# Swaps in a nanobody designed against cytochrome c

The target is cytochrome c from Myxococcota.

Target sequence, possibly a single domain: MKIWSVLVAFALAGCTGASSTGITEKPCPTDSTLTYASFGQSFIQDNCLECHAHERPILSTQAQVKANASSILEEAVYTDAMPEKGSMSLAEREMLGEWLSCGAP

Starting nanobody, numbered sequentially along the chain: EVQLVESGGGLVQAGGSLRLSCAASGRTESIAFMGWFRQAPGKERTFVARIFTDSGKTYYADSVKGRFTISRDNAKNTVYLQMNSLKPEDTAIYYCAAELRRRERNFQLYWGQGTQVTVSS

Computed backbone of the complex, before any changes:
């Protein structure tokens, strides 16, 4: 009889289309000017809320963004897993990363 | 470092239009985005619009979406704000801003001197 270790290989049929962006974690700069009002609200609205007003994690408010900052960093800053539709440039991902590293103020 | 010079402000009646310009000079190759902020009397400076230089993608404050359009002429390092359907609450000093990438941190924000826009009813 033949057996198989296919259990290992199943890991990855189409497991991910995400790639690293090359952006790494950096501390909040002391003179950062990015706030929800000046940056985050319009950025999240235009890049995220087509889906994340209705799908988890919900990102419709500043508090919801703060609560999910680690997931946003992983999926939209350190990798390009999000957004699934449309695109974000490297500079856009870097600015999102800075704002989130500062606590999404 | 960069210098930003705004122009095009003035007095206009409600419902009218103005086009603001902002020319950047100096070390412009590091600019990540350019944009506009405004400050009404007694209020804090607030975001209006920005355009990213690498993608051309634009962002707007909710209060101006559909009425204002930001655009950029890459050859001249100049950004424009076309303001249509102006309302008295758009009255403010409008500041051009540029965000530059820097070696020791991701970004540094620079401002122009501002140009007054007054919308009369």
């Amino acid at each position: 009889m033949k057996i198989w270790s296919v259990l290992v290989a199943f890991a990855l049929a189409g497991c991910t289309g995400a790639s690293s962006t090359g952006i790494t974690e950096k501390p909040c700069p002391t003179d950062s000017t990015l706030t929800y009002a000046s940056f985050g609200q319009s950025f999240i609205q235009d890049n995220c809320l087509e889906c994340h007003a209705h799908e988890r994690p919900i990102l419709s408010t500043q508090a919801q963004v703060k609560a999910n900052a680690s997931s946003i960093l992983e999926e939209a800053v350190y990798t390009d897993a999000m957004p699934e539709k449309g695109s974000m440039s490297l500079a856009e991902r870097e600015m999102l990363g800075e704002w989130l590293s500062c606590g999404a103020p | 470092e960069v210098q930003l010079v705004e122009s095009g402000g003035g007095l206009v009646q409600a419902g009218g239009s103005l086009r603001l310009s902002c020319a950047a000079s100096g070390r412009t190759e590091s600019i990540a985005f350019m944009g506009w902020f405004r400050q009404a009397p007694g209020k804090e400076r607030t975001f209006v619009a920005r355009i990213f230089t690498d993608s051309g993608k634009t962002y707007y404050a909710d209060s101006v979406k559909g009425r204002f359009t930001i655009s950029r002429d890459n050859a001249k390092n100049t950004v424009y704000l076309q303001m249509n359907s102006l309302k008295p609450e758009d009255t403010a000093i409008y500041y051009c801003a540029a965000e530059l990438r820097r070696r020791e941190r991701n970004f540094q924000l620079y401002w122009g001197q501002g140009t007054q826009v007054t919308v009369s009813s």

Every structure here is a model, and every statement about binding is a prediction drawn from the modelled interface rather than a measurement.

## Trial 1: R50L

The binder's R50, in CDR2, hydrogen-bonds to the backbone of target S38 and rests against F39. With leucine here, predicted binding is greatly reduced, and the starting design remains the current lead. No reliable complex emerges, plausibly because a short hydrocarbon lacks arginine's reach and its hydrogen-bond donors.

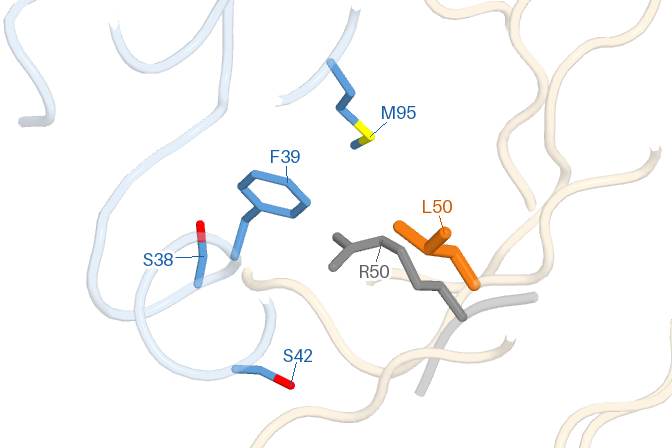
R50L near target S38, F39, S42 and M95, with the old side chain gray, the new one orange and target residues blue. Here and below, any dashes link polar atoms that lie close in one sampled model; some don't hold up in repeat predictions, and the text doesn't count them.

## Trial 2: F33L

In CDR1, F33 lies against M95 of a target helix. The leucine variant scores above the current lead and replaces it. L33 still touches M95, while binder E99 no longer sits near the like-charged target E98. The smaller hydrophobic residue may let the interface settle with less repulsion.

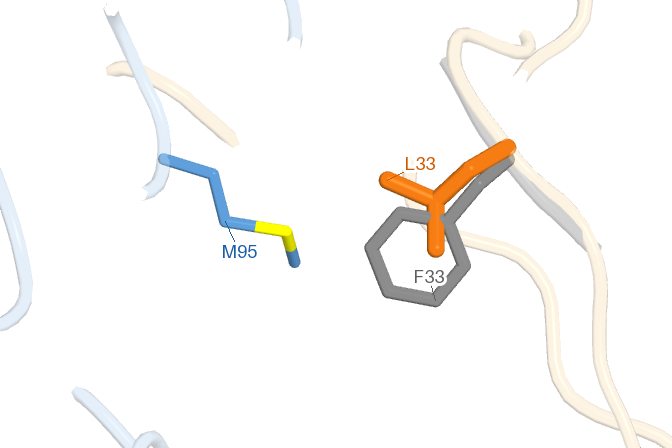
F33L beside target M95.

## Trial 3: R50L with L33

The R50L swap is now made alongside L33, where the arginine still bonds to the backbone of target S38. Predicted affinity decreases sharply, and R50 stays. The binder again cannot be placed with confidence, suggesting that the need for arginine persists with either residue at position 33.

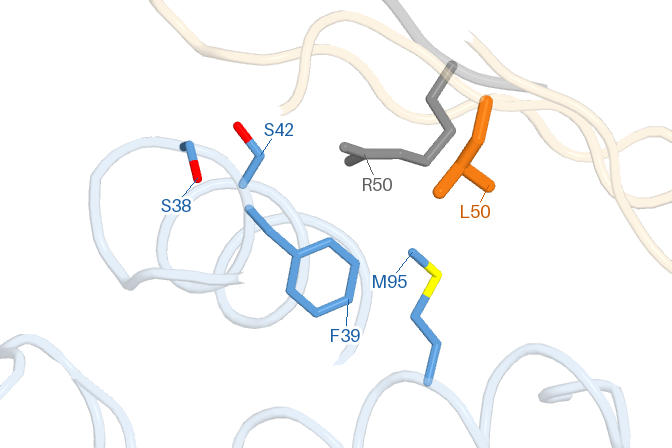
R50L with target S38, F39, S42 and M95.

## Trial 4: R105G

R105 of CDR3 touches target P29 and forms a salt bridge with D31. Swapping it for glycine is predicted to strengthen binding, and G105 is carried forward. Glycine makes no consistent target contact, so the contacts do not explain the gain. Its backbone freedom may help the loop adopt a better shape.

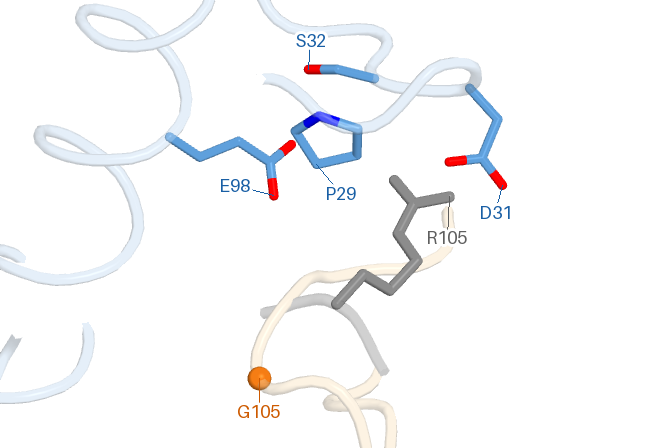
R105G near target P29, D31, S32 and E98.

## Trial 5: F52D

The ring of F52, in CDR2, covers target A91, E92 and M95. Aspartate in its place scores far below the current lead and is dropped. The model finds no dependable arrangement, probably because the swap removes hydrophobic surface and brings a negative charge toward target E92.

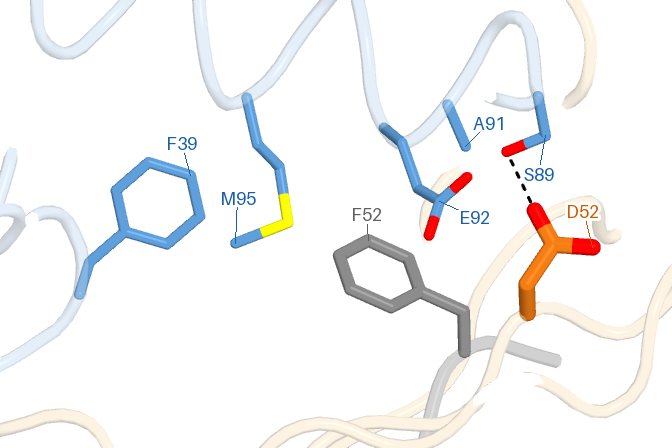
F52D among target F39, S89, A91, E92 and M95.

## Trial 6: F52Y

Tyrosine adds a hydroxyl to the same ring over target A91, E92 and M95. Predicted binding is strongly reduced, so F52 remains. All three contacts survive, and binder R50 gains a hydrogen bond to target S42, which leaves the loss unexplained. One possibility is that the site accommodates the polar hydroxyl poorly.

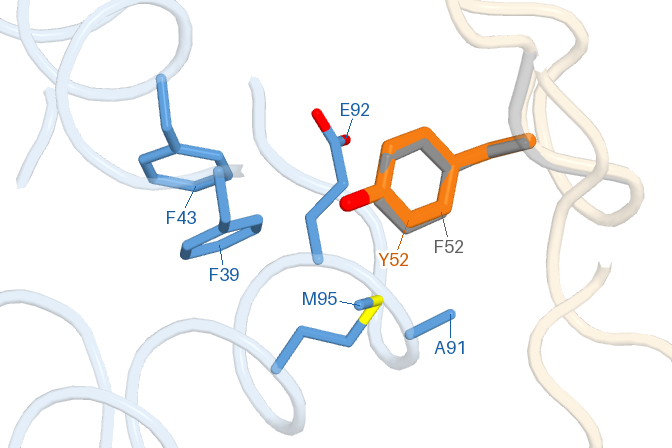
F52Y with target F39, F43, A91, E92 and M95.

## Trial 7: S55N and N106S

Two swaps come together: asparagine replaces CDR2's S55, which only grazes target S89 and E92, and serine replaces CDR3's N106, which contacts target P29. Predicted affinity increases, and both enter the current lead. N55 reaches S89 and hydrogen-bonds to E92, whereas S106 merely brushes target P29 and E98. The new bond could contribute, but neither swap is tested alone.

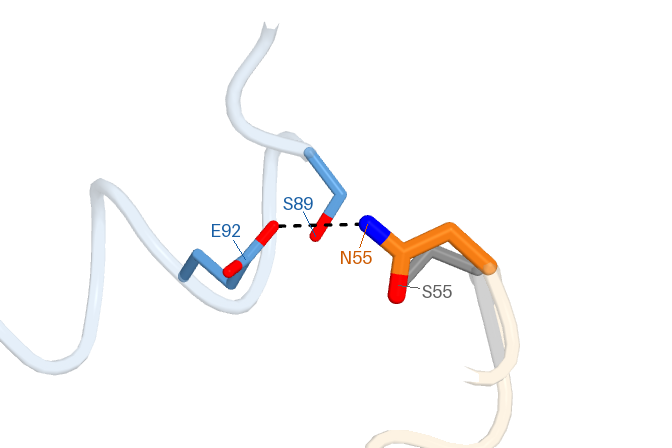
S55N beside target S89 and E92.

## Trial 8: F52L

Leucine offers a smaller, nonaromatic substitute for F52 against target A91, E92 and M95. The swap is predicted to weaken binding and is not kept. L52 touches only E92, and binder N55 loses its contacts with target S89 and E92. Hydrophobicity alone seems insufficient without the breadth of the ring.

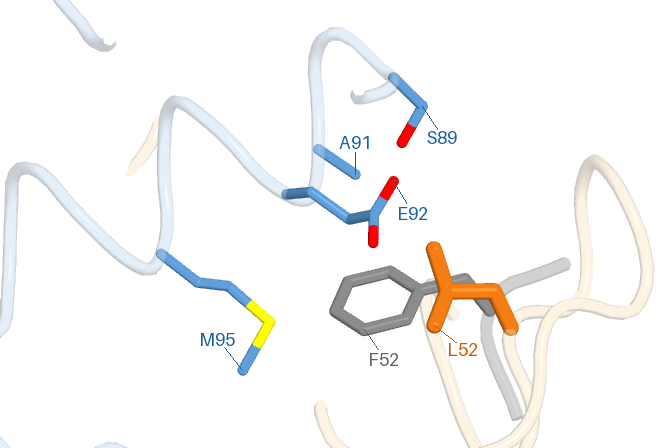
F52L near target S89, A91, E92 and M95.

## Trial 9: D54P

D54 in CDR2 hydrogen-bonds to target S89. With proline there, predicted affinity decreases steeply, and the aspartate is retained. P54 has no lasting contact with the target. Its side chain cannot supply the hydrogen bond, and its rigid ring may also distort the loop.

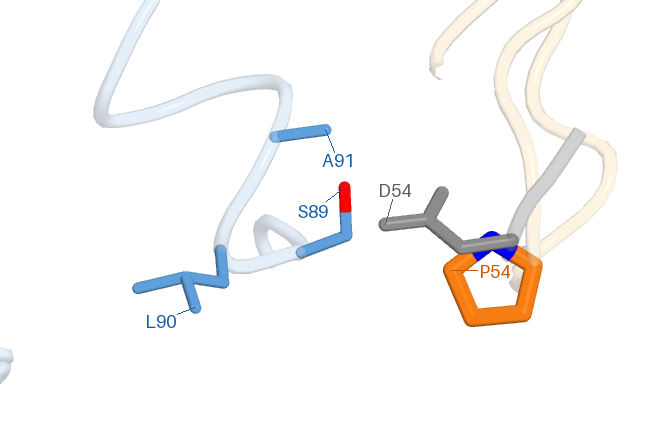
D54P alongside target S89, L90 and A91.

## Trial 10: Y59R

Y59 of CDR2 nestles against target S42, F43, D46 and E92 and hydrogen-bonds to N47 and E92. An arginine variant scores far below the current lead and is set aside. It yields no trustworthy bound structure. Although a positive charge might seem suited to these acidic neighbors, it apparently cannot replace the ring and its hydroxyl.

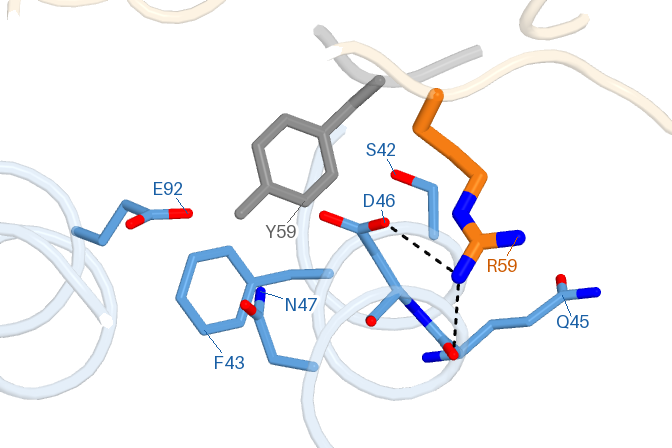
Y59R among target S42, F43, Q45, D46, N47 and E92.

## Trial 11: Y59W

Tryptophan puts a larger aromatic group where Y59 bonds to target N47 and E92. Predicted binding is greatly reduced, and tyrosine stays. W59 touches only target S42 and D46, with neither hydrogen bond. Binder R50 gains a bond to target S42, but binder F47, N55 and K65 lose contacts with target S38, S89 and D46, respectively. The extra bulk probably shifts the wider interface.

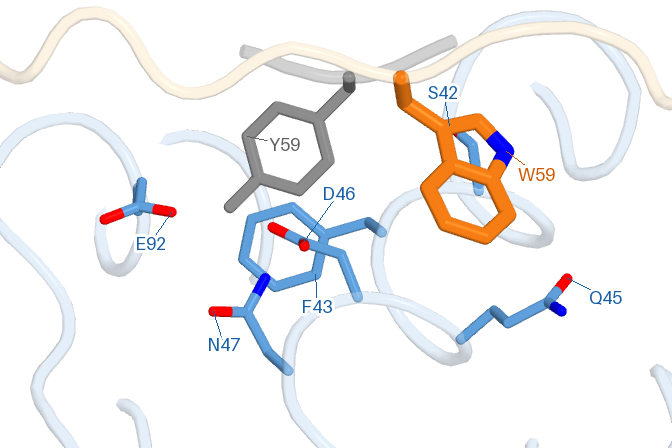
Y59W with target S42, F43, Q45, D46, N47 and E92.

## Trial 12: F52R

Arginine takes the place of F52 over target A91, E92 and M95. The swap is predicted to weaken binding severely, leaving the current lead in place. No convincing complex forms in the model. Any attraction to target E92 seems too little to repay the loss of the nonpolar ring.

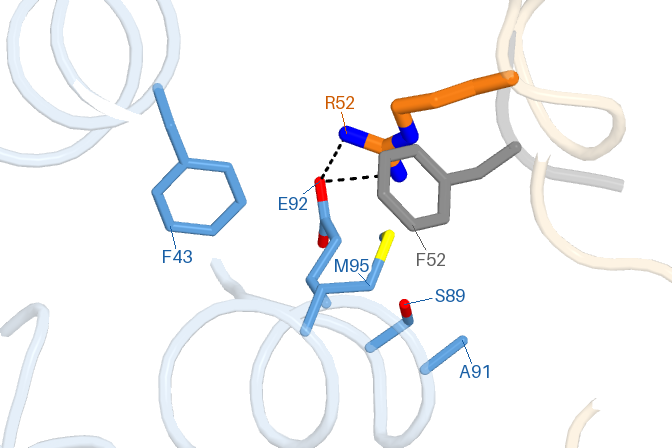
F52R near target F43, S89, A91, E92 and M95.

## Trial 13: L33V

L33, which contacts target M95, is shortened to valine. Predicted binding is improved, and this variant becomes the current lead. V33 touches the same methionine, so the contacts offer no explanation. The progression from phenylalanine through leucine to valine suggests that a compact hydrophobic residue fits this space more easily.

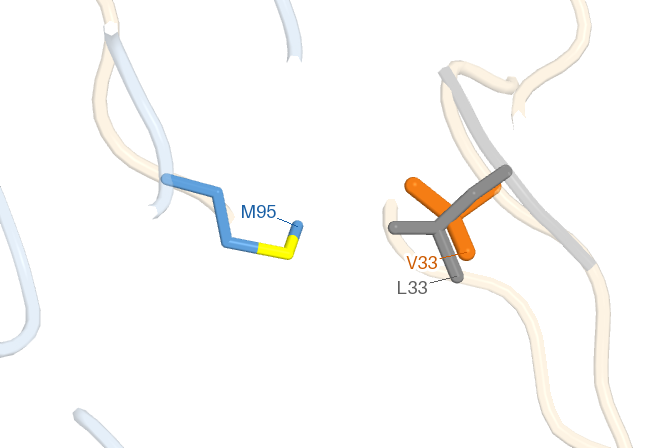
L33V beside target M95.

## Trial 14: N55D

Binder N55, which touches target S89 and hydrogen-bonds to E92, becomes aspartate. Predicted binding is essentially unchanged, and N55 is kept. D55 still meets S89 but trades the bond for a negative charge near E92. That this is tolerated suggests the bond contributes little.

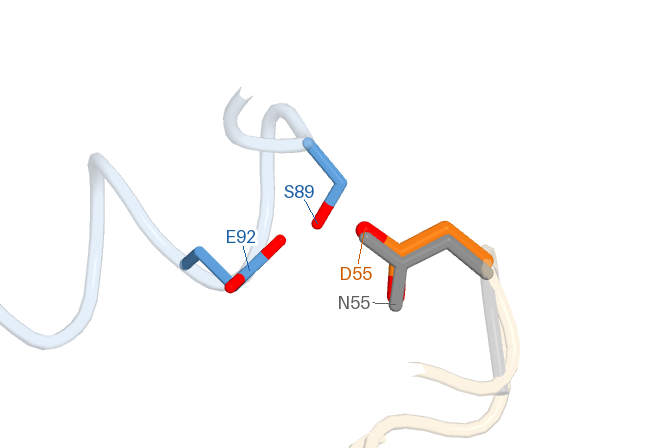
N55D with target S89 and E92.

## Trial 15: N55Y

The much larger tyrosine now replaces N55 beside target S89 and E92. The variant scores about level with the current lead, which stands. Y55 keeps the S89 contact without bonding to E92. The position appears permissive, a further reason not to credit the gain in trial 7 to that hydrogen bond.

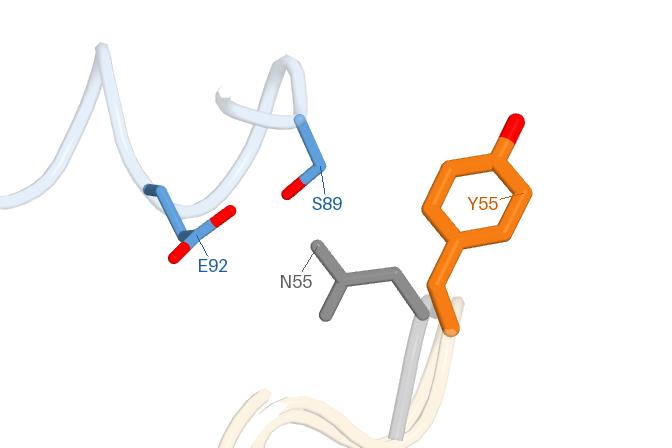
N55Y next to target S89 and E92.

## Trial 16: F107N

F107 in CDR3 leans on target E94 and M95, and its backbone hydrogen-bonds to target E98. With asparagine, predicted affinity decreases sharply, so F107 is retained. N107 only skims target D31. Binder V33 and E99 lose contact with target M95, and binder F37 with target S38. Binder R102 now touches target P29 and forms a salt bridge with E98, which the like-charged binder E99 also approaches. Such widespread change suggests that the phenyl ring helps seat the whole binder.

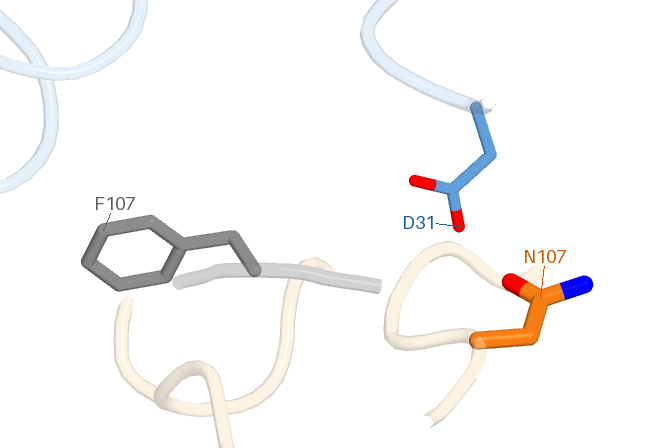
F107N near target D31, with the old binder superimposed on the new pose.

## The design with F33V, S55N, R105G and N106S

The best design is the one from trial 13, which scores far above the start and has a confidently modelled interface.

Final sequence: EVQLVESGGGLVQAGGSLRLSCAASGRTESIAVMGWFRQAPGKERTFVARIFTDNGKTYYADSVKGRFTISRDNAKNTVYLQMNSLKPEDTAIYYCAAELRRREGSFQLYWGQGTQVTVSS

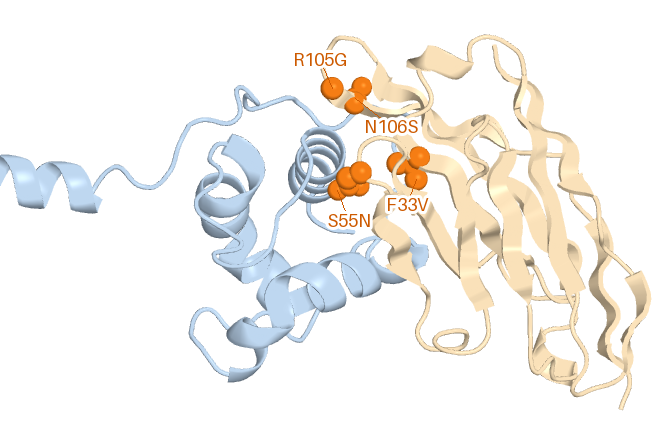
The final complex, with the target pale blue, the binder pale orange and side chains that differ from the start as orange spheres.

## What the target favors

The predictions favor nonpolar cover for the target helix around M95. That means phenylalanine at binder positions 52 and 107, and a compact hydrophobic residue at 33, where valine is the best of those tried. They also favor three polar anchors in CDR2: R50 for the backbone of target S38, D54 for target S89, and Y59 for target N47 and E92. Binder K57, K65 and R101 form modelled salt bridges with target E92, D46 and E94, respectively, although no trial tests them.

Binder position 55 accepts asparagine, aspartate or tyrosine, and glycine is preferred to arginine at 105 despite the lost salt bridge. The predictions argue against charge, an added hydroxyl or a smaller side chain at 52, against arginine or tryptophan at 59, and against leucine at 50, proline at 54 or asparagine at 107. Acidic as this target surface is, they favor keeping well-fitted aromatic rings over exchanging them for positive charge.